# Side-chain swaps in a nanobody against a carrier domain

The site on this carrier domain-containing protein from Rhodobacterales poses a mixed chemical problem: exposed leucine, phenylalanine and methionine side chains lie among many aspartates and glutamates. A binder has to cover the greasy patch while accommodating the negative charge around it.

Target sequence: MKSVRSVVIDALDSTIGIRSNPVFFDALTEGRDIELVALEVDSLTRFETLMQIEEALDIEIDDDEMMAQETLDGLIRYVEALAGRTAEVDA

Starting nanobody: QVQLVESGGGLVQAGDSLRLACAASGITSSIRAIGWFRQAPGKEREYIARIRVKDDRAYYADSVKGRYTISRDNAKNTAYLQMNSLKPEDTANYYCAAFAKFVDGGEVSYGLYWGQGTQVTVSS

Predicted structure:
């Protein structure tokens, strides 16, 4: 079972190649957080990333709440909360 | 692969309504969501709405909430954007996008497909 972190990072890798950027790759492997503004994603990339996460986890992501997250860890925690909430509702 | 064609754009006056259509063809069973974007001259493309194929749930950007409604007709492979209470700042080229999921040999991949756009011009 893929973790939420793996799903989020896989989506970002698919859309912006986050693992192929040495600065972000080093941060990811060292467990350091990343400011989402540093990724310089546009609204198209955000749409695609959001959709990949939603499809992978079978959750509903609020566009505005996703855009409100400031860091990668913040985004991951937000998505984890959604995945837990959806599991509770479906149970 | 998926092809998209937008239609329904035109010149209208402030306060008017328009309905845009996004007709999909090709491997339409792969489509998981349809989104609408717009691009005003000299500006970046702005996300405005999306609809999930799974359950027809719709999401909207704040700039259009309450004024725009996205819907779709699965039998026609077409998504619609109903635009009400149009303002001059809604003037833009409007694009639809299809988010698709493919499974081949157990491997999942995604695709994003665009139409060519339809112009909406709102005069004061």
């Amino acid at each position: 079972m893929k973790s939420v972190r793996s799903v989020v990072i896989d989506a970002l890798d698919s859309t912006i190649g986050i693992r192929s950027n040495p600065v972000f790759f080093d941060a990811l492997t060292e467990g350091r957080d990343i400011e989402l503004v540093a990724l310089e994603v546009d609204s198209l990339t955000r749409f695609e990333t959001l959709m990949q996460i939603e499809e992978a986890l079978d959750i509903e992501i609020d566009d505005d709440e996703m855009m409100a997250q400031e860091t990668l860890d913040g985004l991951i925690r937000y998505v984890e909360a959604l995945a837990g909430r959806t599991a509770e509702v479906d149970a | 692969q998926v092809q998209l064609v937008e239609s329904g754009g035109g010149l209208v006056q402030a306060g008017d309504s328009l309905r845009l259509a996004c007709a999909a063809s090709g491997i339409t069973s792969s489509i998981r969501a349809i989104g609408w974007f717009r691009q005003a001259p000299g500006k970046e493309r702005e996300y405005i709405a999306r609809i999930r194929v799974k359950d027809d749930r719709a999401y909207y950007a704040d700039s259009v909430k309450g004024r725009y409604t996205i819907s779709r007709d699965n039998a026609k492979n077409t998504a619609y954007l109903q635009m009400n209470s149009l303002k001059p700042e809604d003037t833009a080229n409007y694009y639809c996008a299809a988010f698709a999921k493919f499974v081949d040999g157990g491997e999942v991949s995604y695709g994003l497909y665009w139409g060519q756009g339809t112009q909406v011009t709102v005069s004061s």

Residues are numbered sequentially along each chain, without an antibody numbering scheme. All structures and binding effects here are computed, and none has been tested experimentally. Each candidate is made from the current lead and compared with it.

## D55N and G111E

With D55N and G111E, predicted affinity increases. In CDR2, D55 puts a negative charge beside target E60, whereas the neutral N55 hydrogen-bonds to it. Position 111 in CDR3 makes no steady contact either way. Relief of repulsion is the likelier explanation, though neither swap is isolated and neighboring salt bridges also shift. This candidate becomes the current lead.

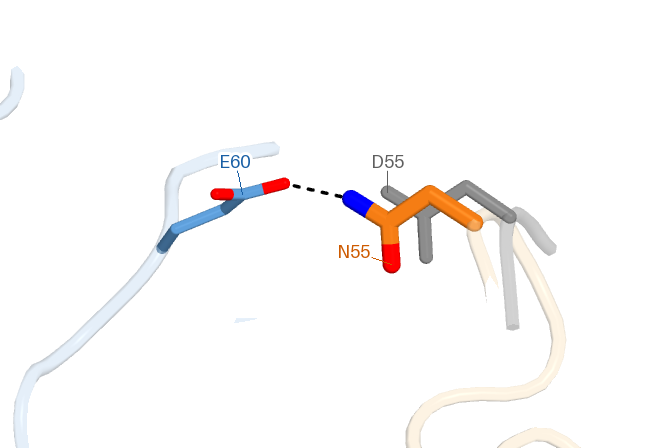
D55N beside target E60, with the old side chain gray, the new one orange and target residues blue. Only one of the repeated predictions is pictured each time, with dashes for its possible hydrogen bonds; the discussion ignores those that don't recur across predictions.

## F99M and Y110F

The modelled interface deteriorates sharply under F99M and Y110F, both in CDR3. M99 still lies against target M51 and Q52, and F110 keeps target Q52 and E55 while adding A56. These contacts do not explain the drop, although binder R32, A33 and R50 each lose an interaction nearby. The lead stands.

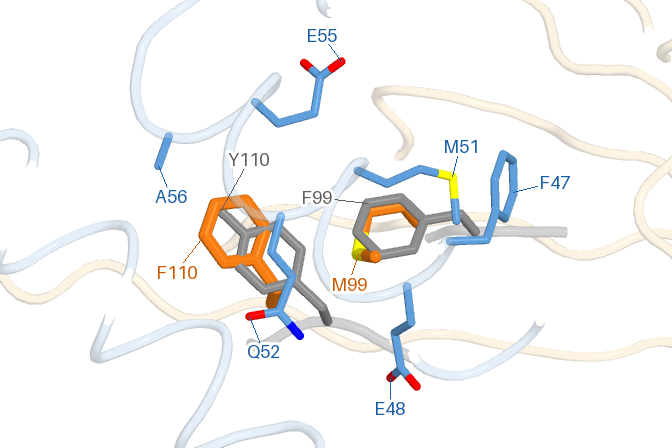
F99M and Y110F among target F47, M51, Q52, E55 and A56.

## R57T

R57T leaves predicted affinity essentially unchanged. In CDR2, R57 rests against target E60 and forms a salt bridge with it, while threonine hardly reaches it. That bridge appears dispensable, but the swap is not adopted.

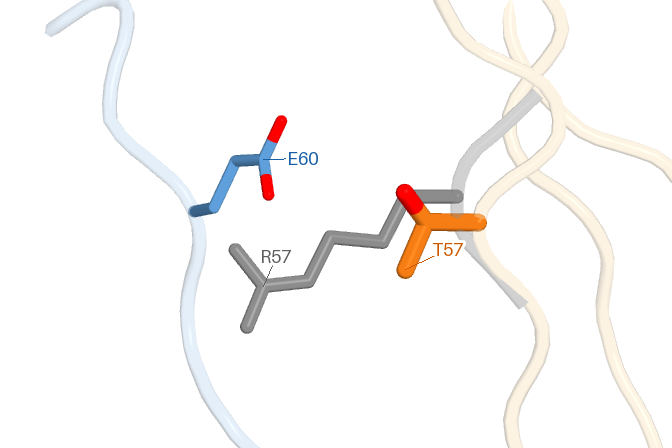
R57T next to target E60.

## R50L and Y110N

A candidate with R50L and Y110N is expected to be a much weaker binder. R50 in CDR2 covers target F47, L50 and M51, forms salt bridges with E54 and D63, and hydrogen-bonds to the I61 backbone. Leucine retains only the F47 contact. N110 loses target E55 and merely grazes Q52. Arginine's long aliphatic stem and charged tip plausibly suit this border between oily and acidic surface, but either swap could drive the loss. Both are dropped.

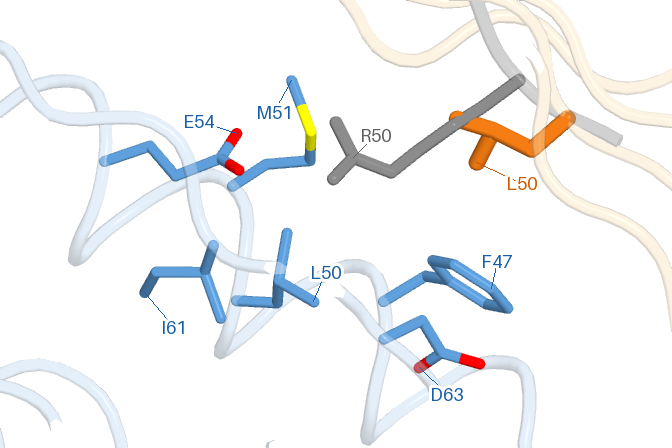
R50L with target F47, L50, M51, E54, I61 and D63.

## R52V and L112R

Predicted affinity decreases steeply with R52V and L112R. Valine in CDR2 gives up the salt bridges from R52 to target E54, E55 and D58, along with a hydrogen bond to the I59 backbone. In CDR3, R112 gains a bridge to target E48 but loses the leucine's contact with F47. One new ion pair seems poor compensation, and the lead is retained.

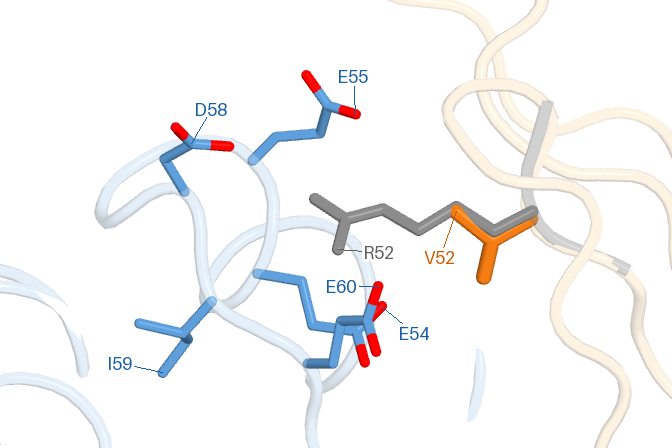
R52V facing target E54, E55, D58, I59 and E60.

## N55D and Y110E

Together, N55D and Y110E are predicted to be very harmful. D55 again brings like charge near target E60, and E110 keeps target Q52 but loses E55. Two added carboxylates probably sit badly against this acidic face. Neither is kept.

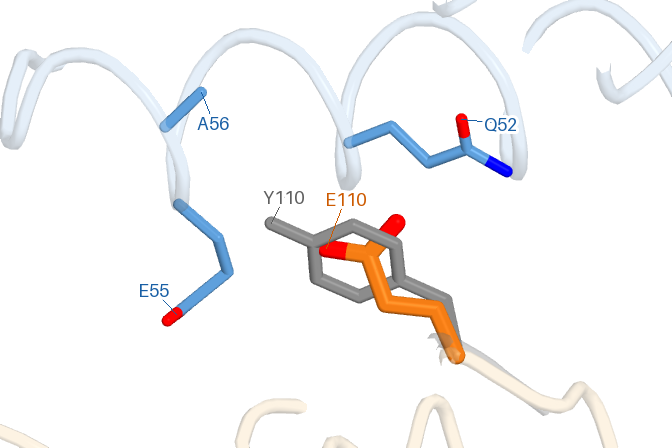
Y110E near target Q52, E55 and A56.

## R57S

The modelled interface improves with R57S. Serine makes little contact with target E60, but binder R52 now lies against that glutamate, bridges to it and hydrogen-bonds to the target I61 backbone. Meanwhile binder R50 loses target L50, M51 and E54. A small side chain may leave room for R52, though the contacts do not show why threonine fails to do the same. This is the new lead.

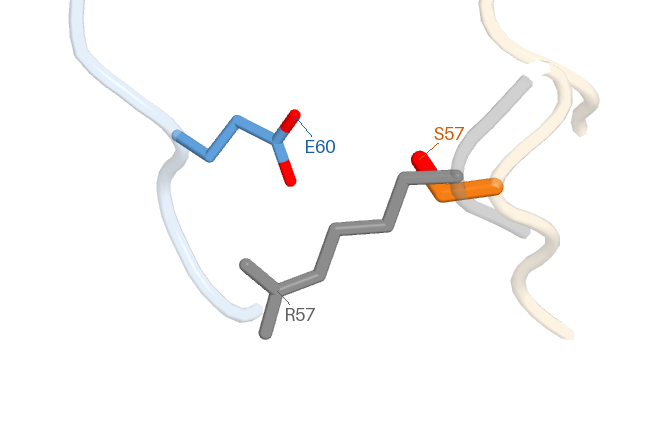
R57S next to target E60.

## G35P and A100S

G35P with A100S yields what is expected to be a stronger binder. In CDR1, G35 only brushes target F47, whereas the proline ring sits against it, and binder F37 and L112 lose their F47 contacts. Position 100 in CDR3 has no steady target contact before or after. Proline may fill a small gap beside the aromatic ring. Both swaps are carried forward.

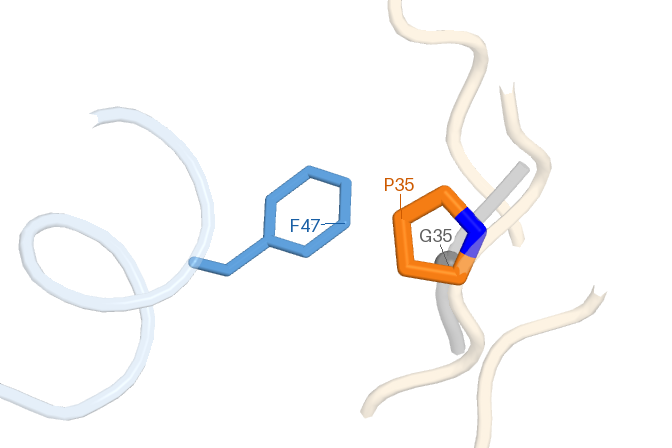
G35P beside target F47.

## R32K

R32K is predicted to be harmless, with no real gain. Lysine at this CDR1 position still lies against target E55 but lacks the arginine's salt bridge, which therefore seems to contribute little. The lead keeps R32.

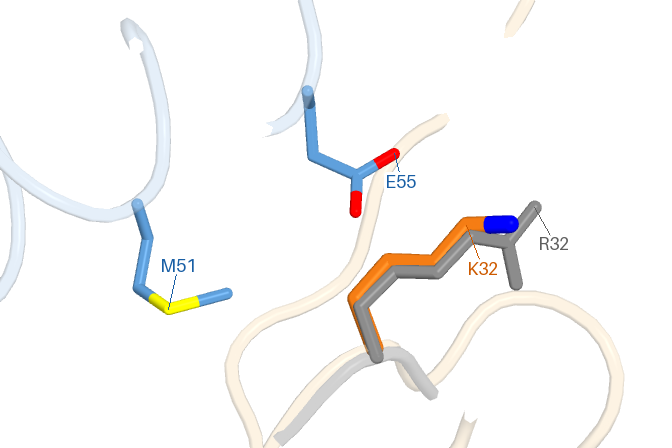
R32K with target M51 and E55.

## K54H and Y110R

For K54H and Y110R, predicted affinity decreases. Histidine in CDR2 loses the salt bridge from K54 to target D58 and only skims E60. R110 keeps target Q52 but loses E55 and forms no salt bridge, suggesting that positive charge needs a well-placed partner to be useful. The pair is set aside.

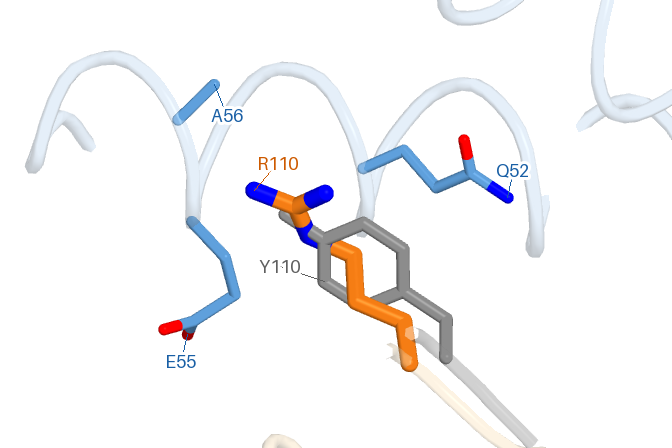
Y110R near target Q52, E55 and A56.

## S100A

Reverting with S100A makes no appreciable difference to the modelled interface. Neither side chain holds a steady contact with the target, and the result points to G35P as the source of the earlier paired gain. S100 stays.

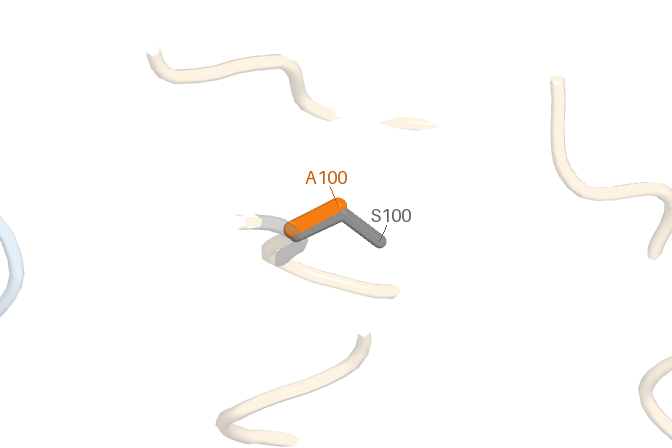
S100A, with no target residue close enough to be drawn.

## R32S and R52S

The combination of R32S and R52S is predicted to be harmful. S32 replaces the salt bridge to target E55 with a hydrogen bond. S52 loses everything R52 provides: bridges to target E54 and E60 and the hydrogen bond to the I61 backbone. Binder R50 and S57 pick up contacts with these partners, apparently without making up the deficit. Since R32K is tolerated without its bridge, position 52 is the likelier cause. The lead is unchanged.

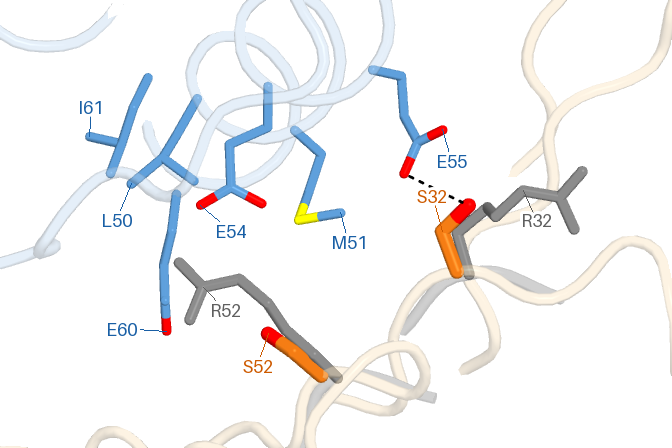
R52S and R32S with target M51, E54, E55, E60 and I61.

## A33P

On its own, A33P causes a large decrease in predicted affinity. A33 in CDR1 nestles against target F47 and M51, while proline loses F47 and scarcely meets M51. Binder R52 also loses both salt bridges. Proline's constrained backbone may disturb the loop and the fit around it, so alanine remains.

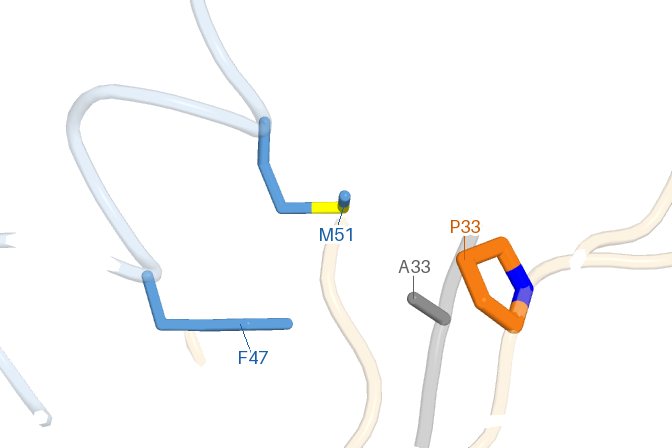
A33P beside target F47 and M51.

## N55I and L112D

With N55I and L112D, the modelled interface deteriorates markedly. Isoleucine touches target E60 but cannot supply asparagine's hydrogen bond. D112 loses target L44 and places a negative charge beside E48. Both changes look chemically mismatched, though their shares cannot be separated, and both are discarded.

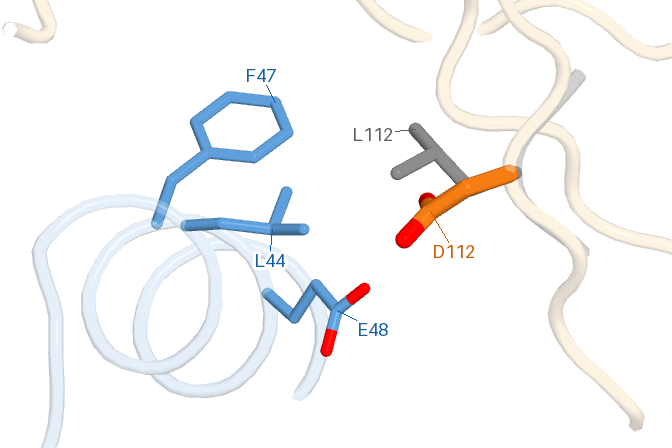
L112D with target L44, F47 and E48.

## P35L

P35L is expected to make a far weaker binder. Leucine still contacts target F47, and binder K101 loses its hydrogen bond to the target E55 backbone. The contacts alone hardly account for so large an effect, but the bulkier side chain may crowd a space that proline fits. P35 is retained.

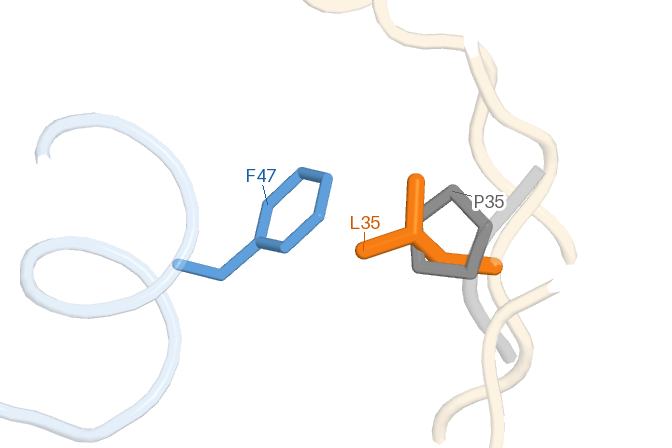
P35L beside target F47.

## K101I and Y110W

Predicted affinity decreases when K101I accompanies Y110W. Isoleucine in CDR3 still touches target E55, but loses the lysine's salt bridge and backbone hydrogen bond to it. W110 keeps target Q52 and loses E55. A poorer hold on that glutamate is a plausible cause, and the lead stands.

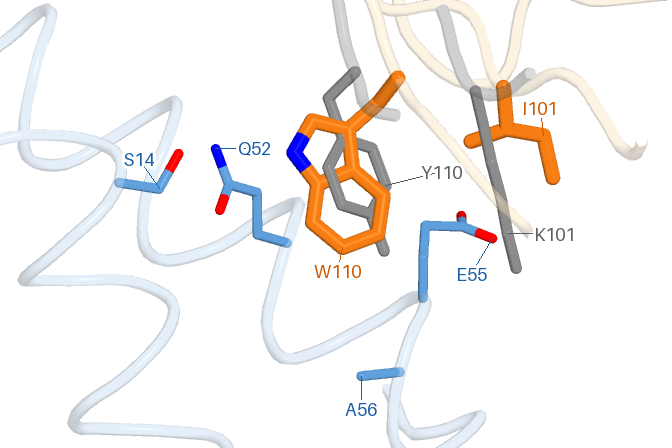
Y110W and K101I near target Q52, E55 and A56.

## P35G and S57R

Restoring the starting residues through P35G and S57R is predicted to be harmful. Glycine largely gives up target F47. R57 regains its bridge to target E60, while binder R52 loses its hydrogen bond to the target I61 backbone. This agrees with the earlier gains at these positions, and neither reversion is kept.

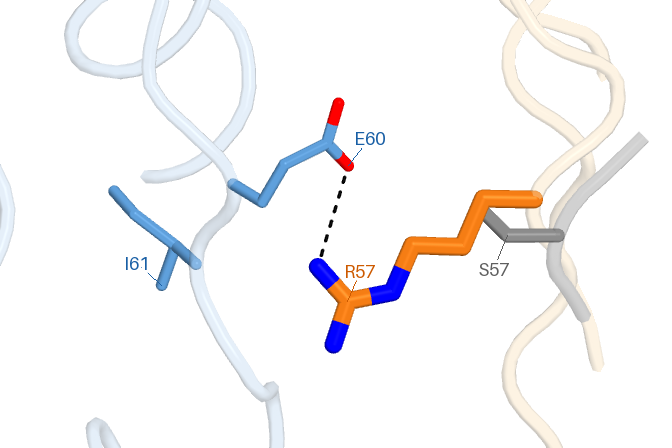
S57R with target E60 and I61.

## The final design

The best design overall carries G35P, D55N, R57S, A100S and G111E. It is expected to be a much stronger binder than the start, and its interface is modelled with confidence.

Final nanobody: QVQLVESGGGLVQAGDSLRLACAASGITSSIRAIPWFRQAPGKEREYIARIRVKNDSAYYADSVKGRYTISRDNAKNTAYLQMNSLKPEDTANYYCAAFSKFVDGGEVSYELYWGQGTQVTVSS

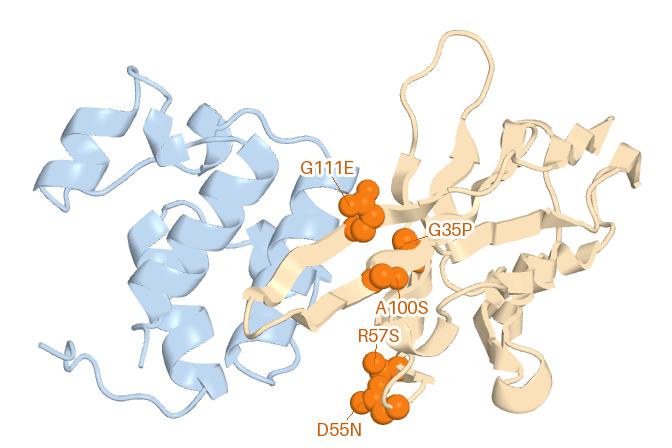
The final complex, with the target pale blue, the binder pale orange and side chains that differ from the start as orange spheres.

## What the predictions favor

Over target L44, F47 and M51, the predictions favor closely fitted nonpolar side chains: binder A33, P35, F99 and L112, supported by framework F37, Y47 and W114. Shape matters here, since proline is favored at 35 but strongly disfavored at 33, and leucine at 35 fares badly.

Along the acidic rim, they favor long basic residues with specific partners: binder R50 with target D63, R52 with E54 and E60, K54 with D58, and K101 with E55. Binder Y110 covers target Q52 and E55, and every candidate replacing it does worse. The support for these residues, and for F99 and L112, comes only from paired swaps.

Near target E60, the preferred arrangement is a neutral hydrogen-bonding asparagine at binder position 55 and a small serine at 57. Binder positions 32 and 100 tolerate conservative changes. The models argue against adding carboxylates that face the target's own, as at binder positions 55, 110 and 112, and against assuming that an extra salt bridge will improve the fit.